Editing an antibody Fv against a bacterial cupin

The target is a cupin from a Bacillota bacterium: MKKFPEFIRNEKNRVPDAPEGMEGFVFDGADGSQVVLWENSSGGSVGLHSHDYWEYCYVLDGVYEGIVDGKPVTLGPGDECVIPPGVPHEGKHSANYRALDIFGGQRVKR

The starting binder, with its heavy and light chains each numbered sequentially: VH: EVQLVESGGGLVQPGGSLRLSCAASGLTLSSYWMRWVRQAPGKGLEWVSLISRSGSTDYADSVKGRFIISRHNSKNILYLQMNSLRAEDTAVYFCARQSQSGGLDVWGQGTAVTVSA VL: DIQLTQSPSFLSASVGDRVTITCRASQGIGIWLAWYQQKPGRAPKLLIYAASILQSGVPSRFSGSGSGTVFTLTISSLQPEDFATYYCQQHSFFRLTFGQGTKLEIK

Computed backbone of the complex, before any changes:
Amino acid sequence: MKKFPEFIRNEKNRVPDAPEGMEGFVFDGADGSQVVLWENSSGGSVGLHSHDYWEYCYVLDGVYEGIVDGKPVTLGPGDECVIPPGVPHEGKHSANYRALDIFGGQRVKR
Amino acid sequence: EVQLVESGGGLVQPGGSLRLSCAASGLTLSSYWMRWVRQAPGKGLEWVSLISRSGSTDYADSVKGRFIISRHNSKNILYLQMNSLRAEDTAVYFCARQSQSGGLDVWGQGTAVTVSA
Amino acid sequence: DIQLTQSPSFLSASVGDRVTITCRASQGIGIWLAWYQQKPGRAPKLLIYAASILQSGVPSRFSGSGSGTVFTLTISSLQPEDFATYYCQQHSFFRLTFGQGTKLEIK
């Protein structure tokens, strides 16, 4: 599985309590936004949820299969998805999955 | 007016090679997942290969190592290079666009390939 | 790979009949199932995606249902133009498989 460069994989920025087989590295924007860089070695899922800020997802490796506002989306390398505030979404990802998530708010508390 | 038009099919001997083309109009190929799907005479549909937006590829086990999917972005043409052809590769070959929702929503009319001694 | 088995393989029905075609997956595939219609000598046409969502331009007499391993395509009132072969299709990440097809003949 391809890994992000070591300067991204800083332990101080590791997403706490990530599900088994999922690793993330979070970076705070000056505007209160967050970028999370995911390295998910095994397949997994994220249950139905919503949040009060925007989310932008860009897939680097592997595949994400999600349901956003009740509609299916399939994202592979080079694909992107925008989720407006309050919109319910859930999904699953393949093994060897890497993605960028940009949140218009604080997705990860630390 | 979105259209896919396949070409390059024909008669070829076992062990031979053939390159199929799929010309697109009304859509940019590199903005979509593109697939090749084949149908042997009197048989059902069989997926052959995929190329993602970033150029990642995958293949059905029956063709892996023999077929190569590719695209030329500025010409807006999808290709399938078929090598080491076998009788069981005889089929009509379709190119298709996969929507982000997962369905194959645009298809070409197909090009016929016959592999016979 | 995930196998899809359609039943019946062949169906003969009259105009106006309600027709149901079943697709069974060898393992759970959520809602990631599509249905296609193919007329002789033509490319397949997408009818239903995500198990139940009607593709734009498809008549409302077509509907889909199911999740997990068992899915159905229903034609509520069969029309003469519905003579065709119908295929279910799933995808799992990059991989994609089709059912073997159901040939529908109009009496």

Nothing here is measured in a lab: every structure and every effect on binding is a computed prediction.

Do heavy S56M and heavy Q100S together affect binding? They seem to: predicted binding weakens greatly, and no reliable pose emerges. In the starting design, S56 in CDR-H2 only grazes target P77, while Q100 in CDR-H3 forms a backbone hydrogen bond with target T74 and rests against L75. Serine may be too short to replace that packing, but methionine could also be responsible. The starting design remains the parent sequence, the best so far and the basis for the next edits.

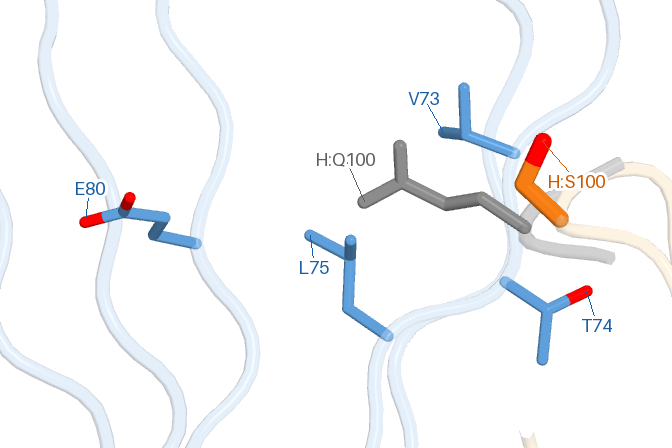
Heavy Q100S near target V73, T74, L75 and E80, with the old side chain gray, the new one orange and the target's residues blue. These views use one predicted model apiece and draw its polar contacts as dashes; the text goes by what most predictions agree on, which may be fewer bonds.

Compared with the parent sequence, does heavy S99P improve binding? Yes, predicted binding improves, and the edit is kept. Neither residue at this CDR-H3 position makes steady contact with the target, so contacts do not explain the gain. Proline restricts the backbone and may steady the loop beside heavy Q100.

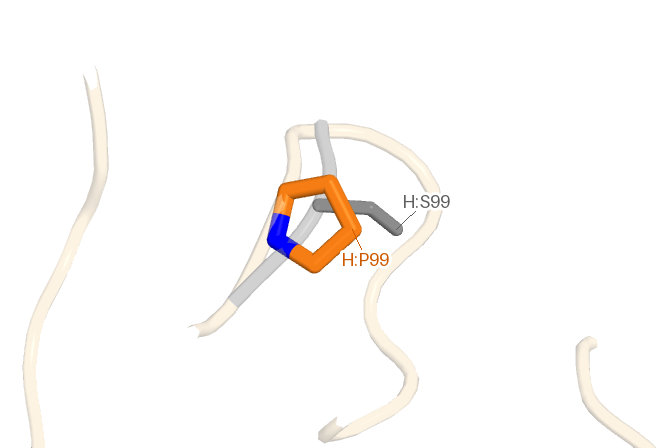
Heavy S99P, with no target residue close enough to be drawn.

How would binding shift with heavy S52Y and heavy S54V? It is predicted to strengthen greatly, and both edits are carried forward. In CDR-H2, S52 hardly reaches target P77, whereas tyrosine lies across V63, G76 and P77, a largely nonpolar patch well suited to a ring. V54 still rests on P77 but gives up serine's hydrogen bonds to its backbone. Light H91 also switches its hydrogen bond from target T74 to E65. The tyrosine's added packing is a plausible cause, though the edits are not tested separately.

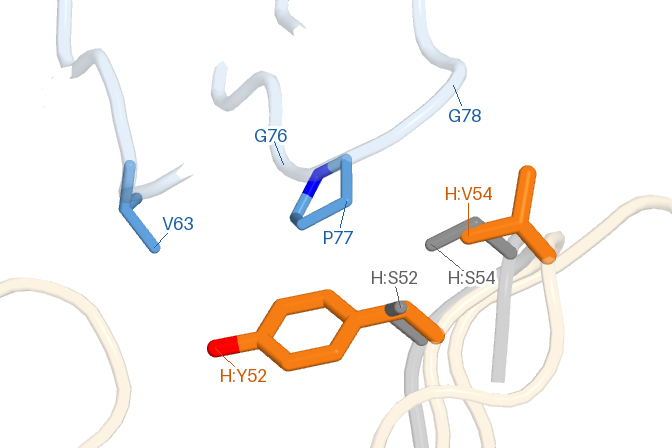
Heavy S52Y and S54V beside target V63, G76, P77 and G78.

Is the effect of heavy S101D on affinity positive, negative or null? It is predicted to be about null, so the parent sequence stays. Aspartate at this CDR-H3 position leans on target P72, which serine only brushes, and heavy Q100 picks up target V73. However, light Y49 loses contact with P72, so the changes may cancel.

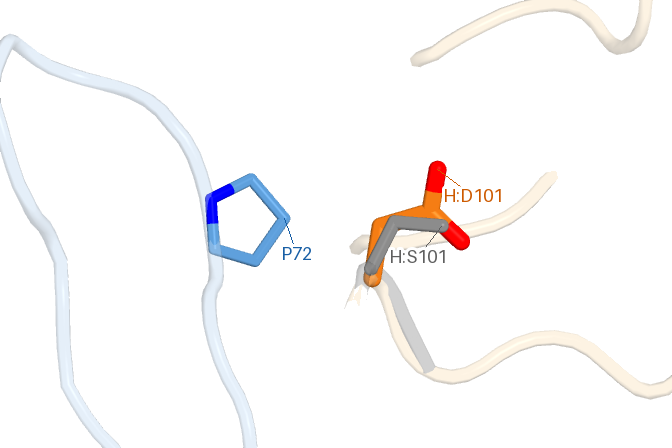
Heavy S101D beside target P72.

If heavy W33Y and heavy R53F were the only differences from the parent sequence, would binding stay the same? No, predicted binding drops sharply, with no dependable pose. W33 in CDR-H1 covers target V63, T74, L75 and G76 and hydrogen bonds to D79. R53 in CDR-H2 forms a salt bridge with D79 and a hydrogen bond to the target's G78 backbone. Tyrosine offers less surface and phenylalanine can make neither polar interaction, so either edit could hurt. Both are dropped.

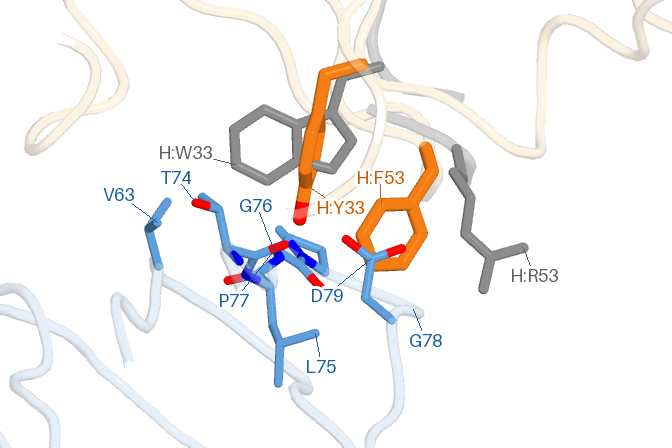
Heavy W33Y and R53F laid onto the parent's pose, near target V63, T74 to G78, and D79.

Does the design with heavy Y52R and light I31L enhance binding? No, predicted binding is greatly reduced, and neither edit is kept. Arginine scarcely meets target P77 and loses the ring's packing on V63 and G76, while light H91 lets go of target E65. In CDR-L1, leucine sits against target I67 just as isoleucine does, which makes the heavy edit the likelier cause.

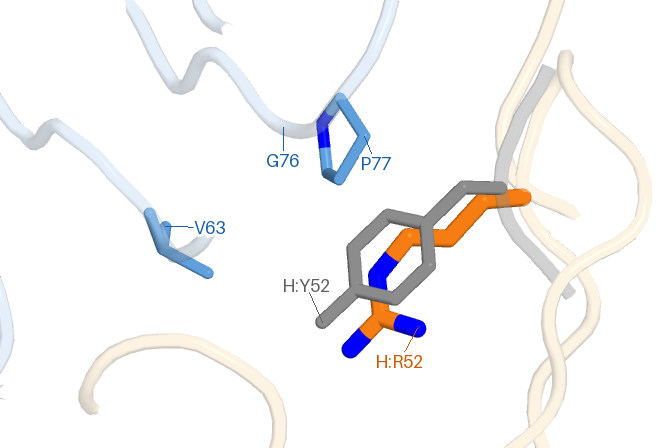
Heavy Y52R near target V63, G76 and P77.

Do heavy W33Y and heavy Q100T affect binding? They seem to: predicted binding is far weaker. Y33 hydrogen bonds to target D79 and the G76 backbone but lacks tryptophan's broad packing. T100 keeps the backbone pairing with target T74, yet loses glutamine's contact with L75 and its hydrogen bond to the E80 backbone. Light W32 and S92 replace H91 in bonding to target E65. New hydrogen bonds apparently cannot make up for what the larger side chains supply, and the parent sequence stands.

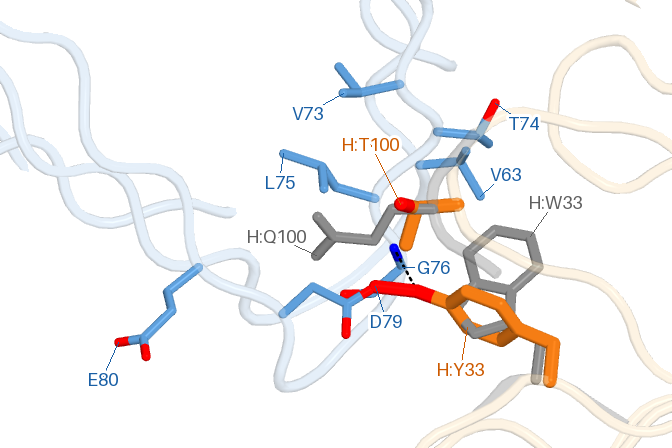
Heavy W33Y and Q100T among target V63, V73, T74, L75, G76, D79 and E80.

Against the parent sequence, do heavy Y52W and light F93K improve binding? No, predicted binding declines steeply and the pose becomes uncertain, so both are discarded. F93 in CDR-L3 ordinarily nestles among target V63, E65, K92, H93 and S94. Lysine removes that ring and may bring positive charge near target K92, while tryptophan may be too bulky for the patch under heavy Y52.

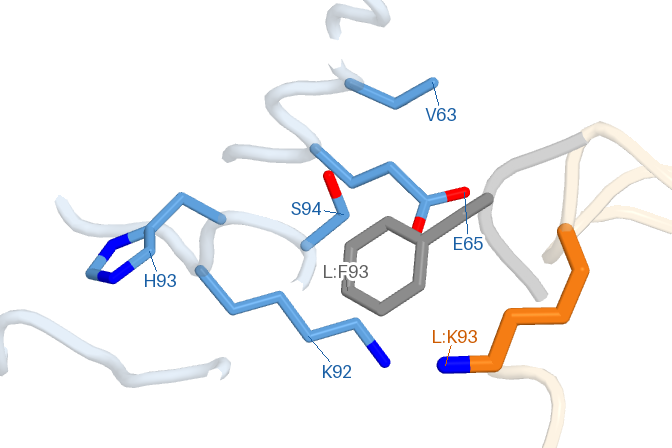
Light F93K near target V63, E65, K92, H93 and S94.

How would binding shift with heavy V54S and light S92N? It is predicted to strengthen, and this design becomes the parent sequence. Restoring serine recovers the hydrogen bonds to the target's P77 backbone, and heavy S56 now settles against P77 too. In CDR-L3, asparagine only skims target E65, as serine does. The restored bonds are the more visible explanation, suggesting that valine was not behind the earlier gain, although N92 may contribute.

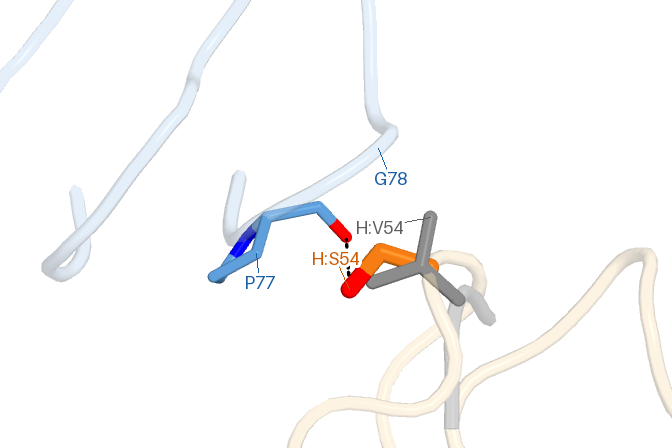
Heavy V54S beside target P77 and G78.

Is the effect of heavy W33A with heavy Y52P positive, negative or null? It is predicted to be strongly negative, with no trustworthy pose, and the pair is set aside. The original rings together cover target V63 and the stretch from T74 to P77. Alanine and proline probably leave much of that surface bare, and alanine cannot hydrogen bond to target D79 through its side chain.

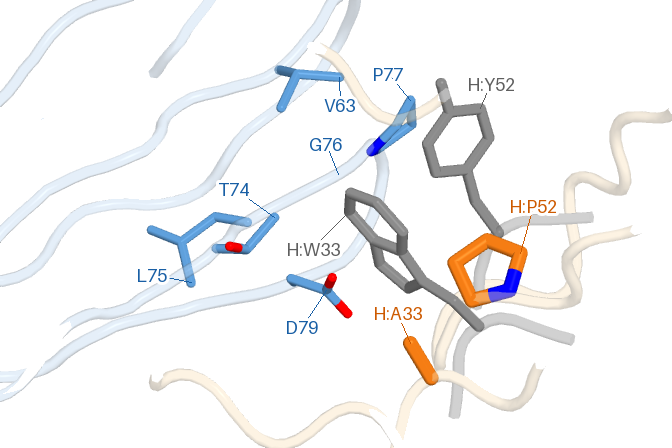
Heavy W33A and Y52P near target V63, T74 to P77, and D79.

With only heavy S101G and light F93K changed, would binding stay the same? No, it is predicted to decrease, so the parent sequence is retained. Lysine keeps the backbone hydrogen bond to target E65 and touches V63 and S94, but loses the ring's packing on E65, K92 and H93. Glycine gains a backbone hydrogen bond to target T74, while heavy Q100 loses its backbone pairing there. Lost packing or a looser CDR-H3 could each explain the decline.

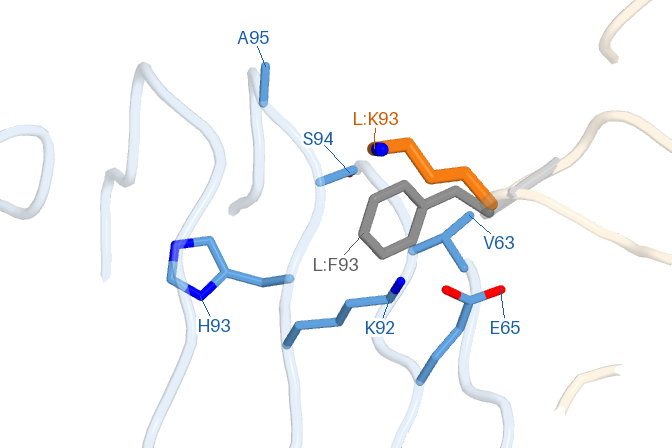
Light F93K near target V63, E65, K92, H93, S94 and A95.

Does the design with heavy R53F and light Y49G enhance binding? No, predicted binding falls a long way, no credible pose is found, and neither edit is kept. In this parent, R53 only lightly touches target P77, G78 and D79, so a broken salt bridge is not an obvious explanation. Glycine removes the framework ring that rests on target P72, which could matter. Both designs containing R53F fare poorly, but each carries another edit.

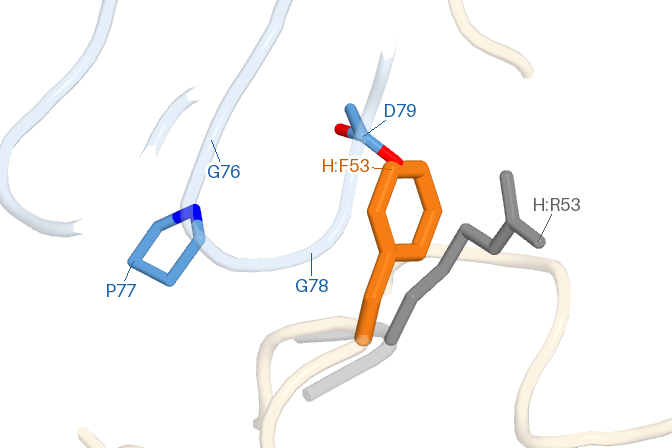
Heavy R53F laid onto the parent's pose, near target G76, P77, G78 and D79.

Do heavy L29F and heavy Y52S affect binding? They seem to: predicted binding weakens greatly, and both are dropped. Position 29 in CDR-H1 has no lasting target contact with either residue. Serine at 52 gives up the packing on target V63, G76 and P77. Heavy S54 also loses its backbone pairing with P77, and light H91 releases target E65. Light F94 gains contact with V63 and P77, apparently not enough to compensate. This supports the tyrosine's importance, though L29F could disturb its own loop.

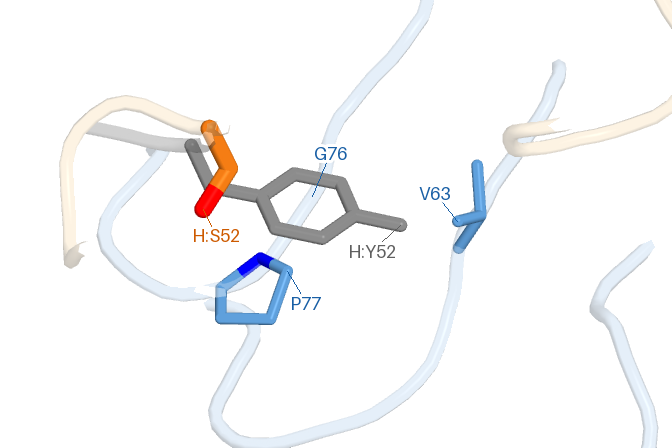
Heavy Y52S near target V63, G76 and P77.

Compared with the parent sequence, does light F94Y improve binding? No, predicted binding is on a par, and F94 stays. Either ring at this CDR-L3 position only brushes target V63, and the added hydroxyl finds no partner on the target.

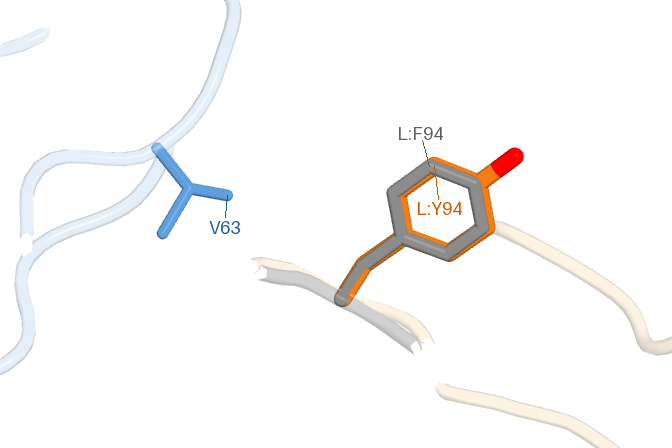
Light F94Y near target V63.

How would binding shift with heavy S54R and light F93V? It is predicted to weaken greatly, so neither is adopted. Arginine trades serine's contacts with target P77 for packing on G78 and a hydrogen bond to its backbone. Valine seems too short to fill the ring's place, retaining only a faint touch on target E65. Light N92 gains a hydrogen bond to target K92, but that apparently cannot offset the losses.

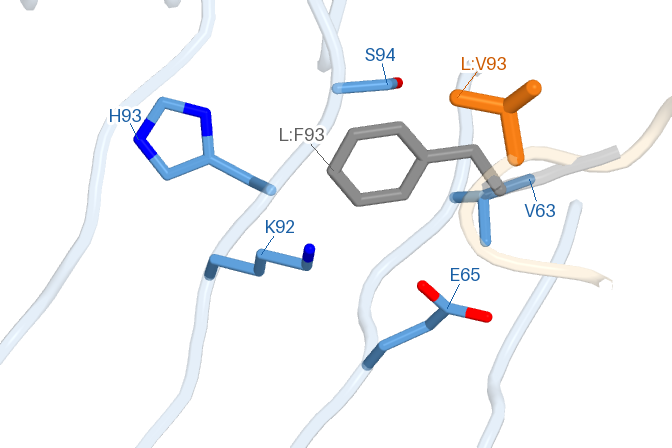
Light F93V near target V63, E65, K92, H93 and S94.

Is the effect of light N92E on affinity positive, negative or null? It is predicted to be about null, and the parent sequence is unchanged. Glutamate near target E65 might be expected to repel it, but like asparagine it hardly makes contact, which may be why the charge is tolerated.

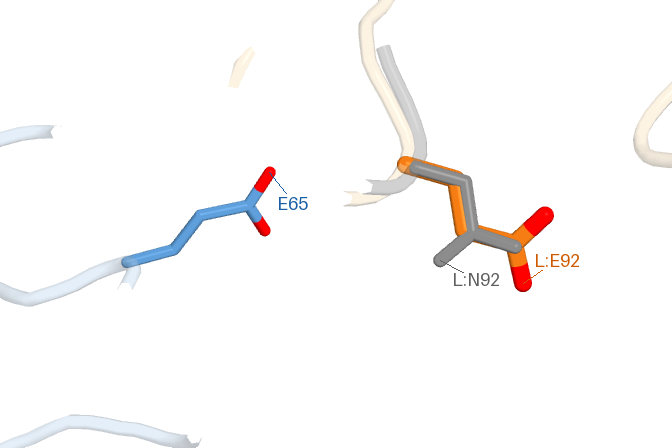
Light N92E near target E65.

The best design overall carries heavy S52Y, heavy S99P and light S92N, with heavy position 54 back at serine. It has a confidently modelled interface and is predicted to bind far better than the start: VH: EVQLVESGGGLVQPGGSLRLSCAASGLTLSSYWMRWVRQAPGKGLEWVSLIYRSGSTDYADSVKGRFIISRHNSKNILYLQMNSLRAEDTAVYFCARQPQSGGLDVWGQGTAVTVSA VL: DIQLTQSPSFLSASVGDRVTITCRASQGIGIWLAWYQQKPGRAPKLLIYAASILQSGVPSRFSGSGSGTVFTLTISSLQPEDFATYYCQQHNFFRLTFGQGTKLEIK

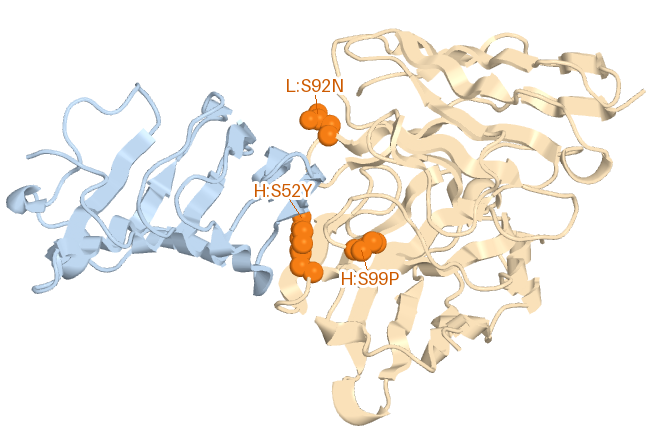
The final complex, with the target pale blue, the binder pale orange and the side chains that differ from the start shown as orange spheres.

The predictions favor broad rings against this cupin. Heavy W33 and Y52 cover target V63 and the stretch from T74 to P77, with W33 also bonding to D79, and light F93 lies between target V63, E65 and K92 to S94. Light W32, Y49, A50 and I53 surround target P72, while light I31 meets target I67.

They also favor well-placed polar partners: a small serine at heavy 54 for the target's P77 backbone, a glutamine at heavy 100 that pairs with target T74 and reaches L75 and E80, and light H91 for target E65. Proline at heavy 99 appears to help without touching the target. Light 92 and 94 and heavy 101 tolerate the edits tried singly, with no gain.

The predictions argue against shrinking the central rings, replacing them with charged residues, enlarging heavy 52 or 54, shortening heavy Q100, or giving up heavy R53 and light Y49. Each of these warnings rests on paired edits, so the blame for any one position remains an inference.